Substitutions in a minibinder designed against lysozyme

Lysozyme target sequence: MIDIEQLKADLRRDEGTRAKPYRDTVGKLTIGVGRNLDDVGLVPGEIELLLSNDTHTVVAALNQHCPWWVELPEPQGRALANMCFNLGVTRLLGFKKMLAALEARQFHTAADEALDSKWARQVKGRATRIAALYRTT

Starting sequence of the 89-residue minibinder: KKMTKDDEEENEKNAERLKKLAEELSDLDLSSISNEELRKLIDYLKKVLDEIFSGDIPFSANLETQRIIIETYISYFEALLRYREAKEQ

In silico complex, binder last:
């Protein structure tokens, strides 16, 4: 039986380890240790792990920048986390009127401010669903 | 380090344990839980993770996923506790 740990070490050496995507010599989008995203992509277990990591990152960012969010009702907290995931925390923090409204529990105002944005015009249906969550009673 | 059949069984058992724990956490009414109870819950969750992940075996992707889910709950609960305590000052 082959030595799996030695094989992994050889592959890390020969393929390299890349956190950012790049095009290989034939133009295939590639990442990690030689993972071909165009032809192989991700399997379900890998997708779930990435989603769990990214959700943890969103929660950590909201804990740091919007500490009041932990007392929001569940629909409003989930909507804010969804926005943060989509925008990243830096762009989310630019929604000053929306965030002030959420902190003050003025949820209809928060929904209106979210919809009154370039972001809402770009993502369309997603913004409608997030605004509906903000308005949930 | 090679994952044995026994390691795979232990990984699956632990992943199911954490999955059930996450389901119980998602059902909590945090408005009814005191700061003392929340602190004890956080300490318990950390102890469970230490018990499962202090070992020397390779961990499956599924078990790592469940670990991250529990760590996300811990992070949220710690932030809630800090926010409540700040309001009480």
């Amino acid at each position: 039986m082959i030595d799996i740990e030695q094989l992994k070490a050889d592959l890390r050496r020969d393929e390299g380890t890349r956190a950012k995507p790049y095009r290989d010599t034939v133009g295939k989008l590639t990442i990690g240790v030689g993972r071909n995203l165009d032809d192989v992509g991700l399997v379900p277990g890998e997708i779930e792990l990435l989603l769990s990591n990214d959700t943890h990152t969103v929660v950590a960012a909201l804990n740091q920048h919007c500490p009041w969010w932990v007392e929001l009702p569940e629909p409003q907290g989930r909507a804010l986390a969804n926005m943060c995931f989509n925008l990243g925390v830096t762009r989310l923090l630019g929604f000053k009127k929306m965030l002030a409204a959420l902190e003050a529990r003025q949820f209809h105002t928060a929904a209106d401010e979210a919809l009154d944005s370039k972001w809402a015009r770009q993502v369309k249906g997603r913004a409608t669903r997030i605004a509906a969550l903000y308005r949930t009673t | 380090k090679k994952m044995t059949k026994d390691d795979e069984e232990e990984n699956e058992k632990n992943a199911e344990r954490l999955k059930k724990l996450a389901e119980e956490l998602s059902d909590l009414d945090l408005s009814s839980i005191s700061n003392e109870e929340l602190r004890k819950l956080i300490d318990y969750l950390k102890k469970v993770l230490d018990e499962i992940f202090s070992g020397d075996i390779p961990f499956s992707a599924n078990l790592e996923t469940q670990r991250i889910i529990i760590e996300t709950y811990i992070s949220y609960f710690e932030a809630l506790l800090r926010y409540r305590e700040a309001k009480e000052q």

The site is a helical surface of lysozyme, met by the binder's third helix. Binder Thr65, Ile68 and Thr72 lie along the target from Glu48 to Val59, and binder Ser75 and Ala79 meet target Asn63. Further along, binder Tyr76, Leu80, Tyr83 and Lys87 cover the target from Pro67 to Glu71. All structures and outcomes here are computational predictions, untested by experiment. Each candidate is made from, and compared with, the best design so far, called the parent sequence.

The first candidate carries I68V, at a binder isoleucine that rests against target Ser52 and Asn53. It is level with the parent sequence by the score and is not kept. Valine reaches both residues too, suggesting that the extra carbon of isoleucine adds little.

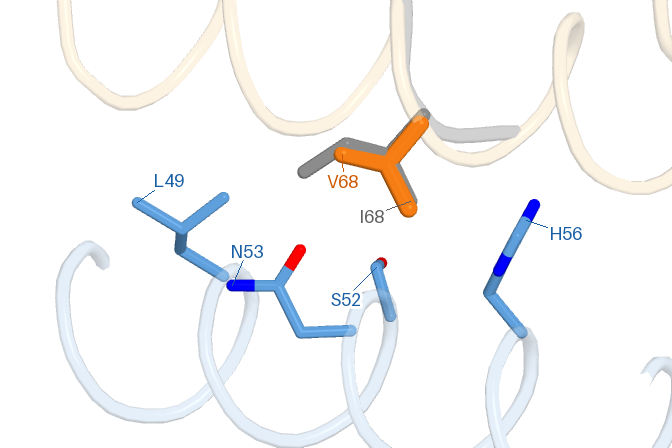
Binder substitution I68V, with the old side chain in gray, the new one in orange and target Leu49, Ser52, Asn53 and His56 in blue. The close-ups each come from a single predicted structure, whose polar contacts are dashed; the text follows the consensus of the predictions, so the two can differ.

K2R/K87A alters a binder loop lysine that touches target Met1 and a helical lysine that forms a salt bridge with target Glu71. The pair is expected to hurt and is dropped. Neither new residue holds a steady contact. Binder Leu80 and Arg84 take up contacts with target Glu71, the latter a salt bridge, but apparently do not compensate.

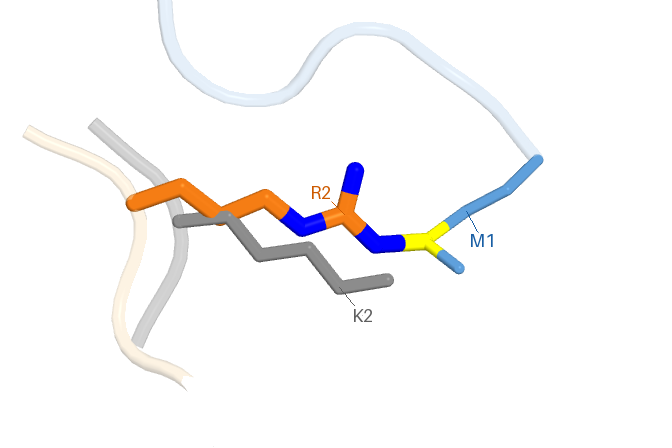
Binder substitution K2R beside target Met1.

A61I enlarges a binder alanine in the third helix that has no lasting contact with the target. This candidate outperforms the parent sequence in silico and replaces it. Ile61 lies against target Gly45, Glu46 and Leu49, so the larger hydrophobic side chain probably extends the interface by burying surface that alanine cannot reach.

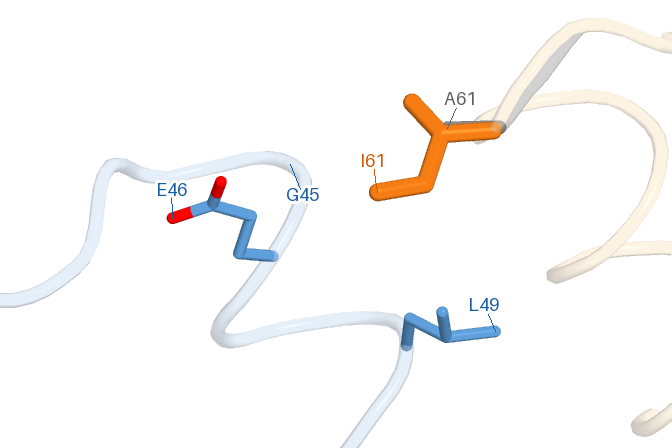
Binder substitution A61I with target Gly45, Glu46 and Leu49.

K1R changes the binder's first residue, which only grazes target Glu5. The substitution is expected to make no real difference and is not retained. Arginine makes the same marginal contact, as might be expected at a loosely held chain end.

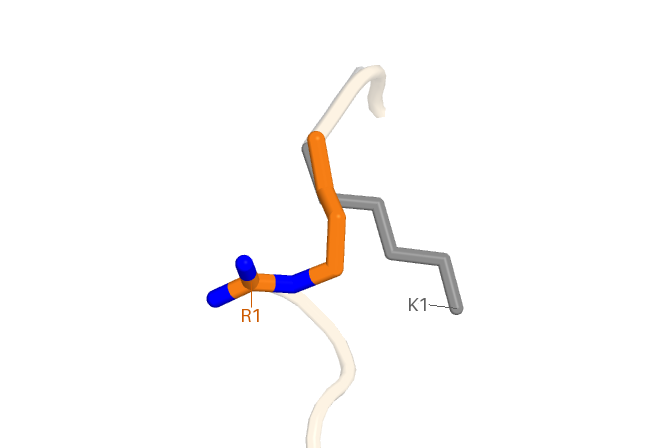
Binder substitution K1R, with no target residue near enough to be drawn.

In L80F/Y83R, the binder leucine being replaced touches target Val70, and the tyrosine spans target Pro67, Trp68, Val70 and Glu71. The candidate is far inferior by the score and is discarded. It cannot be placed reliably on the target, so its contacts are unknown. Loss of the aromatic ring over a largely nonpolar patch is a plausible cause, although the two substitutions are not separated here.

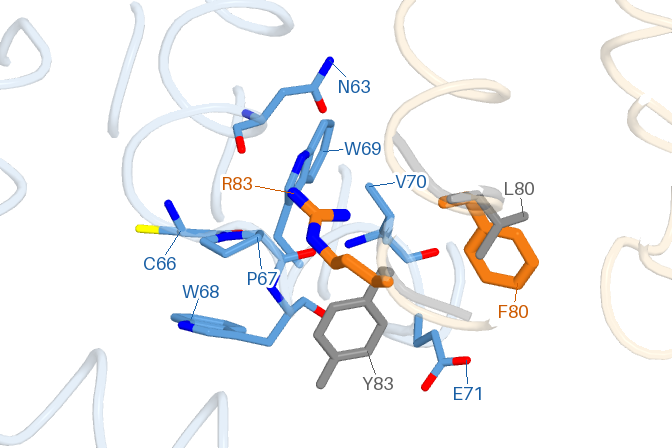
Binder substitutions L80F/Y83R laid onto the parent pose, near target Pro67, Trp68, Val70 and Glu71.

K2Y/E64P replaces the binder lysine next to target Met1 and a glutamate that brushes target Leu49. It underperforms badly in silico, and the parent sequence stands. Tyr2 loses the Met1 contact, while Pro64 remains at the fringe of Leu49. These small changes hardly explain so large a drop. Proline, which lacks a backbone amide hydrogen, may disturb the third helix, but it is not tested alone.

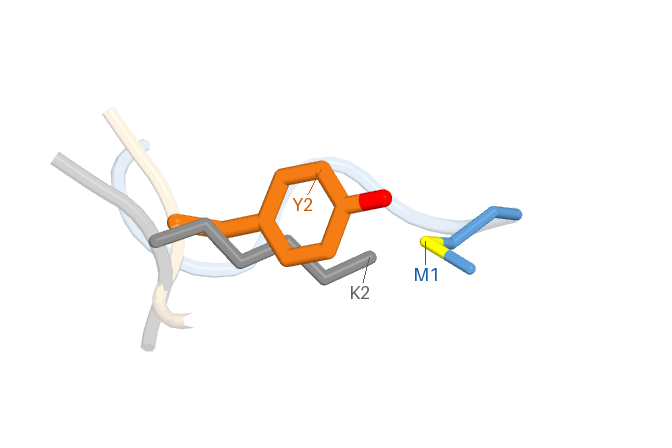
Binder substitution K2Y beside target Met1.

Y83K changes only the binder tyrosine that covers target Pro67, Trp68, Val70 and Glu71. It is expected to hurt greatly and is rejected. No dependable binding mode emerges. Although lysine could in principle pair with Glu71, this patch seems to need the broad, flat surface of the ring more than a complementary charge.

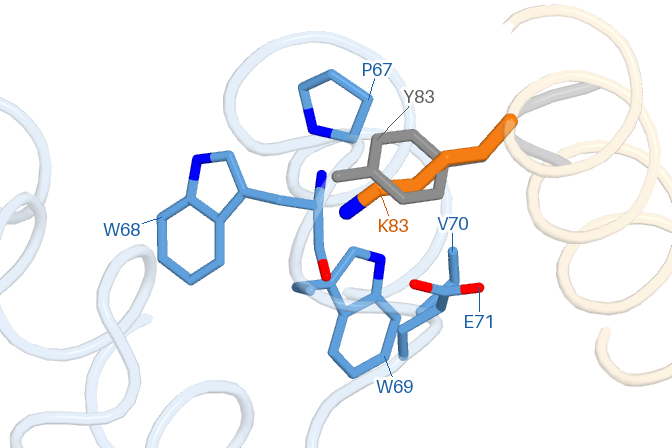
Binder substitution Y83K laid onto the parent pose, with target Pro67 through Glu71.

T72H/S75W acts at the middle of the interface, where binder Thr72 sits against target His56 and Val59, and binder Ser75 hydrogen bonds to target Asn63. By the score the result is much inferior, and it is set aside. The prediction settles on no trustworthy complex. Two bulky rings may not fit where small side chains let the helices approach closely, though either could be responsible.

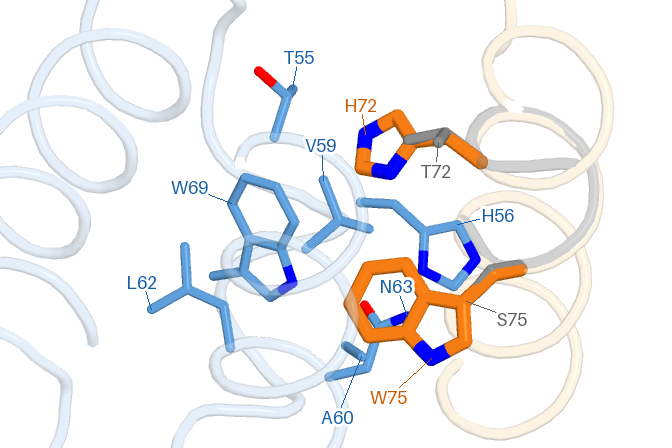
Binder substitutions T72H/S75W laid onto the parent pose, among target residues including His56, Val59 and Asn63.

L80Q/K87R exchanges the binder leucine on target Val70 and the lysine paired with target Glu71. This candidate underperforms by a wide margin in silico and is not pursued. Its position on the target is uncertain. Because arginine preserves the charge, a neutral polar amide facing Val70 is the likelier problem, but that remains an inference.

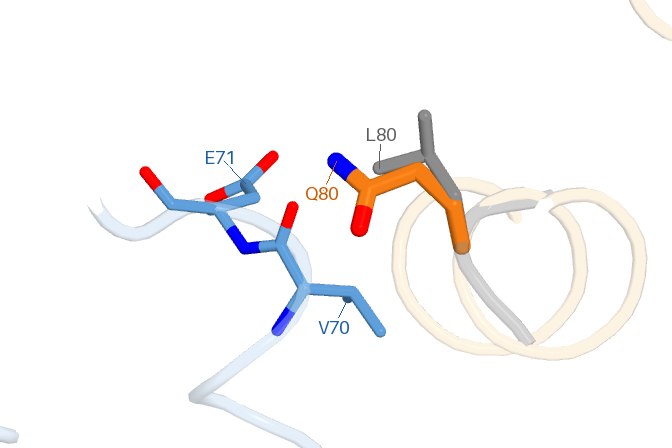
Binder substitution L80Q laid onto the parent pose, with target Val70 and Glu71.

L80M/Y83V again alters the binder leucine on target Val70 and the tyrosine over the patch around target Pro67 and Trp68. The combination is expected to hurt severely, leaving the parent sequence unchanged. Once more the complex cannot be modelled with confidence. Valine is hydrophobic but probably too small to stand in for the ring, in keeping with Y83K, though methionine may contribute.

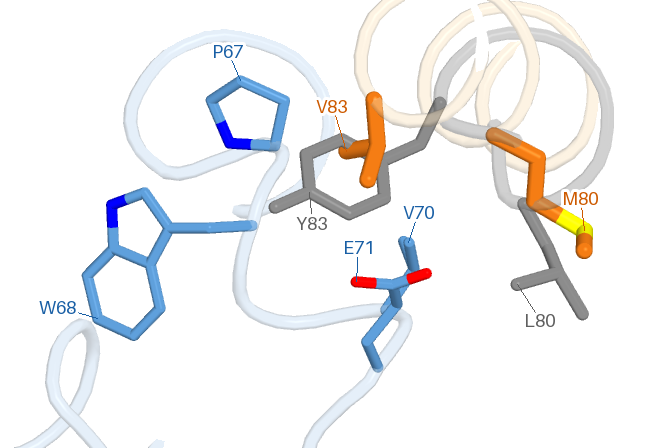
Binder substitutions L80M/Y83V with target Pro67, Trp68, Val70 and Glu71.

F59Q/L80K replaces a binder loop phenylalanine that has no stable target contact, together with the leucine on target Val70. The candidate is superior by the score and becomes the parent sequence. Lys80 still lies against Val70, and adds a hydrogen bond to its backbone and a salt bridge with target Glu71. Meanwhile, binder Lys87 gives up its bridge to Glu71, and binder Thr65 loses a contact with target Leu49. Lysine likely suits this spot because its aliphatic stem covers the valine while its charged tip reaches polar partners. Gln59 stays off the target, but an indirect contribution cannot be excluded.

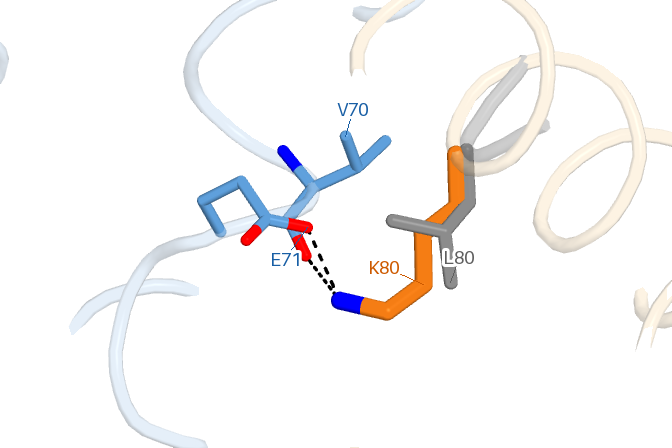
Binder substitution L80K with target Val70 and Glu71.

E64K/I69N changes a binder glutamate that now rests on target Leu49 and an isoleucine that skims target Ser52. The pair is expected to help, and both substitutions are carried forward. Asn69 hydrogen bonds to Ser52, Lys64 has only a glancing contact with Leu49, and binder Thr65 regains its contact with that leucine. Giving the serine a polar partner is a reasonable explanation, although the charge reversal at position 64 may also matter.

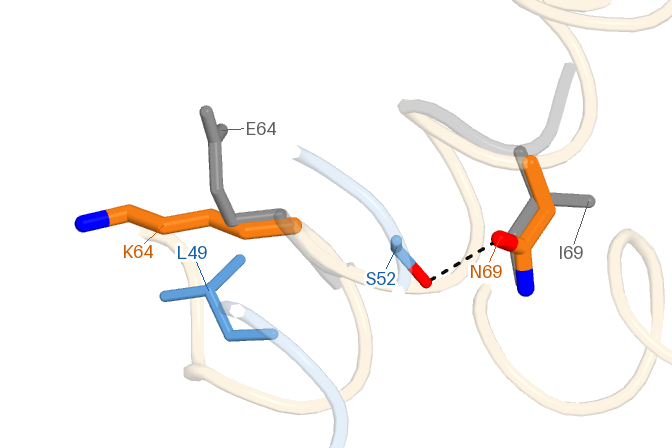
Binder substitutions E64K/I69N with target Leu49 and Ser52.

S75P/K80F replaces the binder serine bonded to target Asn63 and the lysine engaging target Val70 and Glu71. In silico it underperforms heavily and is not adopted. Pro75 makes only faint contact with target His56 and Asn63. Phe80 lies on Val70 and Glu71 without the polar bonds of lysine. Binder Lys87 takes over a Glu71 salt bridge held in the parent sequence by binder Arg84, and binder Tyr76 reaches target Val59. Lost hydrogen bonds at both positions and a proline within the helix could each contribute.

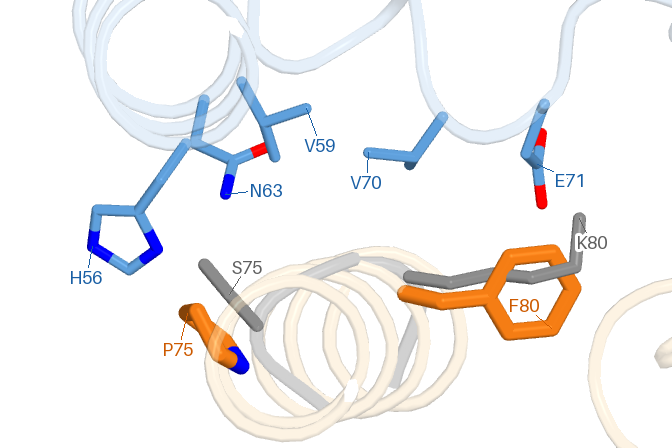
Binder substitutions S75P/K80F with target His56, Val59, Asn63, Val70 and Glu71.

S75D/Y83Q alters the binder's hydrogen-bonding partner for target Asn63 and its tyrosine over target Pro67, Trp68, Val70 and Glu71. The candidate is far inferior by the score and is dropped. No reliable placement is found, as with the earlier replacements of Tyr83, so the effect of aspartate itself cannot be judged.

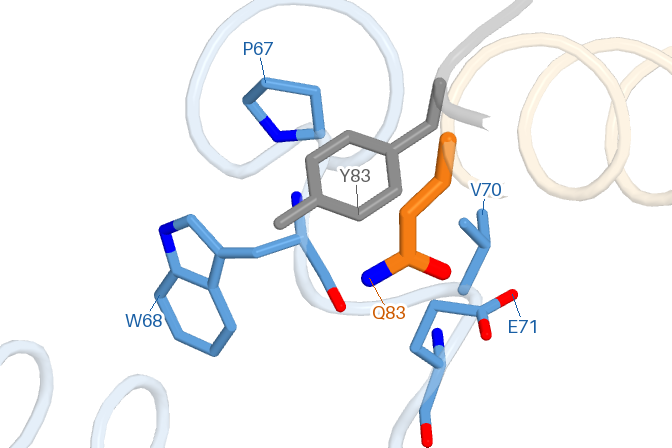
Binder substitution Y83Q laid onto the parent pose, with target Pro67, Trp68, Val70 and Glu71.

I61L/I68V swaps two binder isoleucines, the first against target Gly45, Glu46 and Leu49 and the second against target Ser52 and Asn53. It performs about equally in silico, so the parent sequence is retained. Leu61 keeps only Gly45, and Val68 only Ser52. The thinner contacts are not reflected in the outcome, which suggests some tolerance for similar aliphatic side chains.

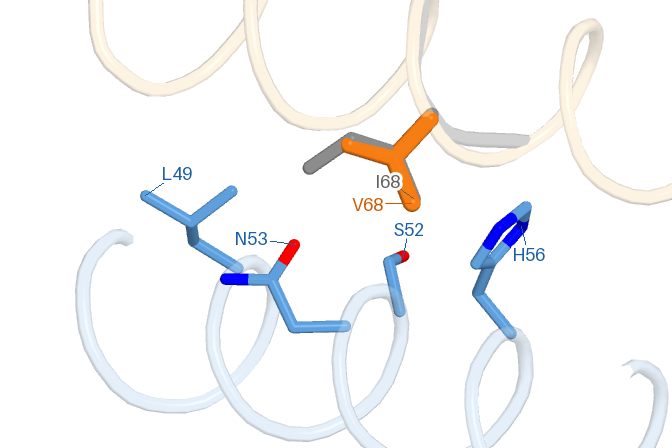
Binder substitution I68V with target Leu49, Ser52, Asn53 and His56.

K80I changes only the binder lysine that covers target Val70, bonds to its backbone and pairs with target Glu71. The substitution is expected to hurt and is not kept. Ile80 preserves just the nonpolar contact with Val70. Binder Lys87 again replaces Arg84 in bridging to Glu71, and binder Tyr76 gains target Val59. This supports the idea that the charged tip of Lys80 offers something that nonpolar contact alone does not.

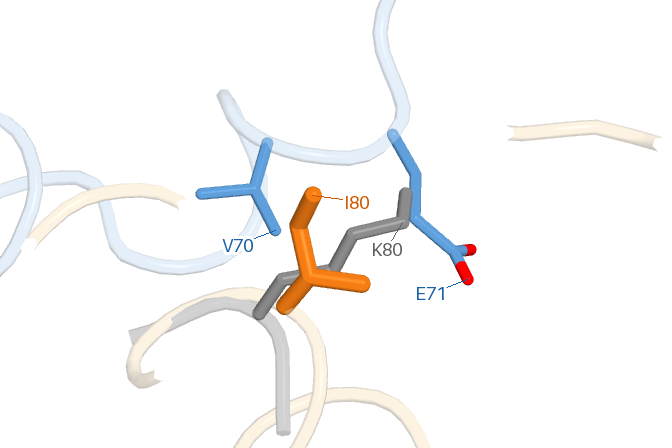
Binder substitution K80I with target Val70 and Glu71.

The best design overall carries F59Q/A61I/E64K/I69N/L80K. It is far superior to the start by the score, and its interface is predicted with confidence. Its sequence is: KKMTKDDEEENEKNAERLKKLAEELSDLDLSSISNEELRKLIDYLKKVLDEIFSGDIPQSINLKTQRINIETYISYFEAKLRYREAKEQ

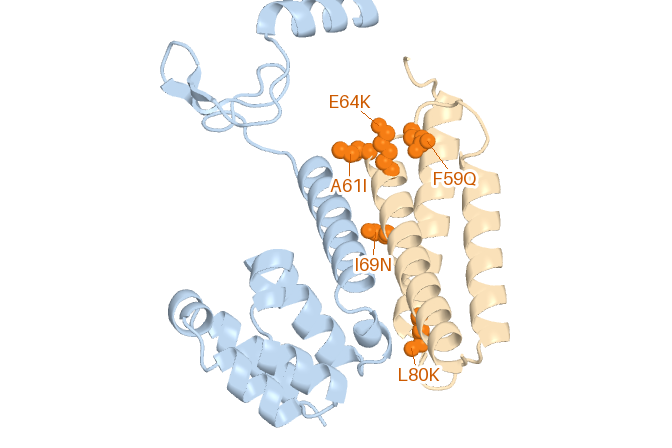
The whole final complex, with lysozyme in pale blue, the binder in pale orange and side chains that differ from the start as orange spheres.

The predictions favor a binder that lays one unbroken helix along this site. At one end, they prefer an aliphatic side chain larger than alanine at binder position 61, near target Gly45 and Leu49, and accept isoleucine or valine at 68. In the middle, the favored design uses compact polar residues: binder Thr65 against target Glu48 and Leu49, and binder Asn69, Thr72 and Ser75 hydrogen bonding to target Ser52, His56 and Asn63, respectively. At the other end, binder Tyr76 and Tyr83 cover the target from Pro67 to Glu71, while binder Lys80 and Arg84 pair with Glu71 and Lys80 also holds target Val70.

The predictions argue most consistently against giving up the ring of binder Tyr83, and also disfavor a purely hydrophobic replacement for Lys80. On the weaker evidence of paired substitutions, they discourage proline in the binding helix and bulky rings at binder positions 72 and 75.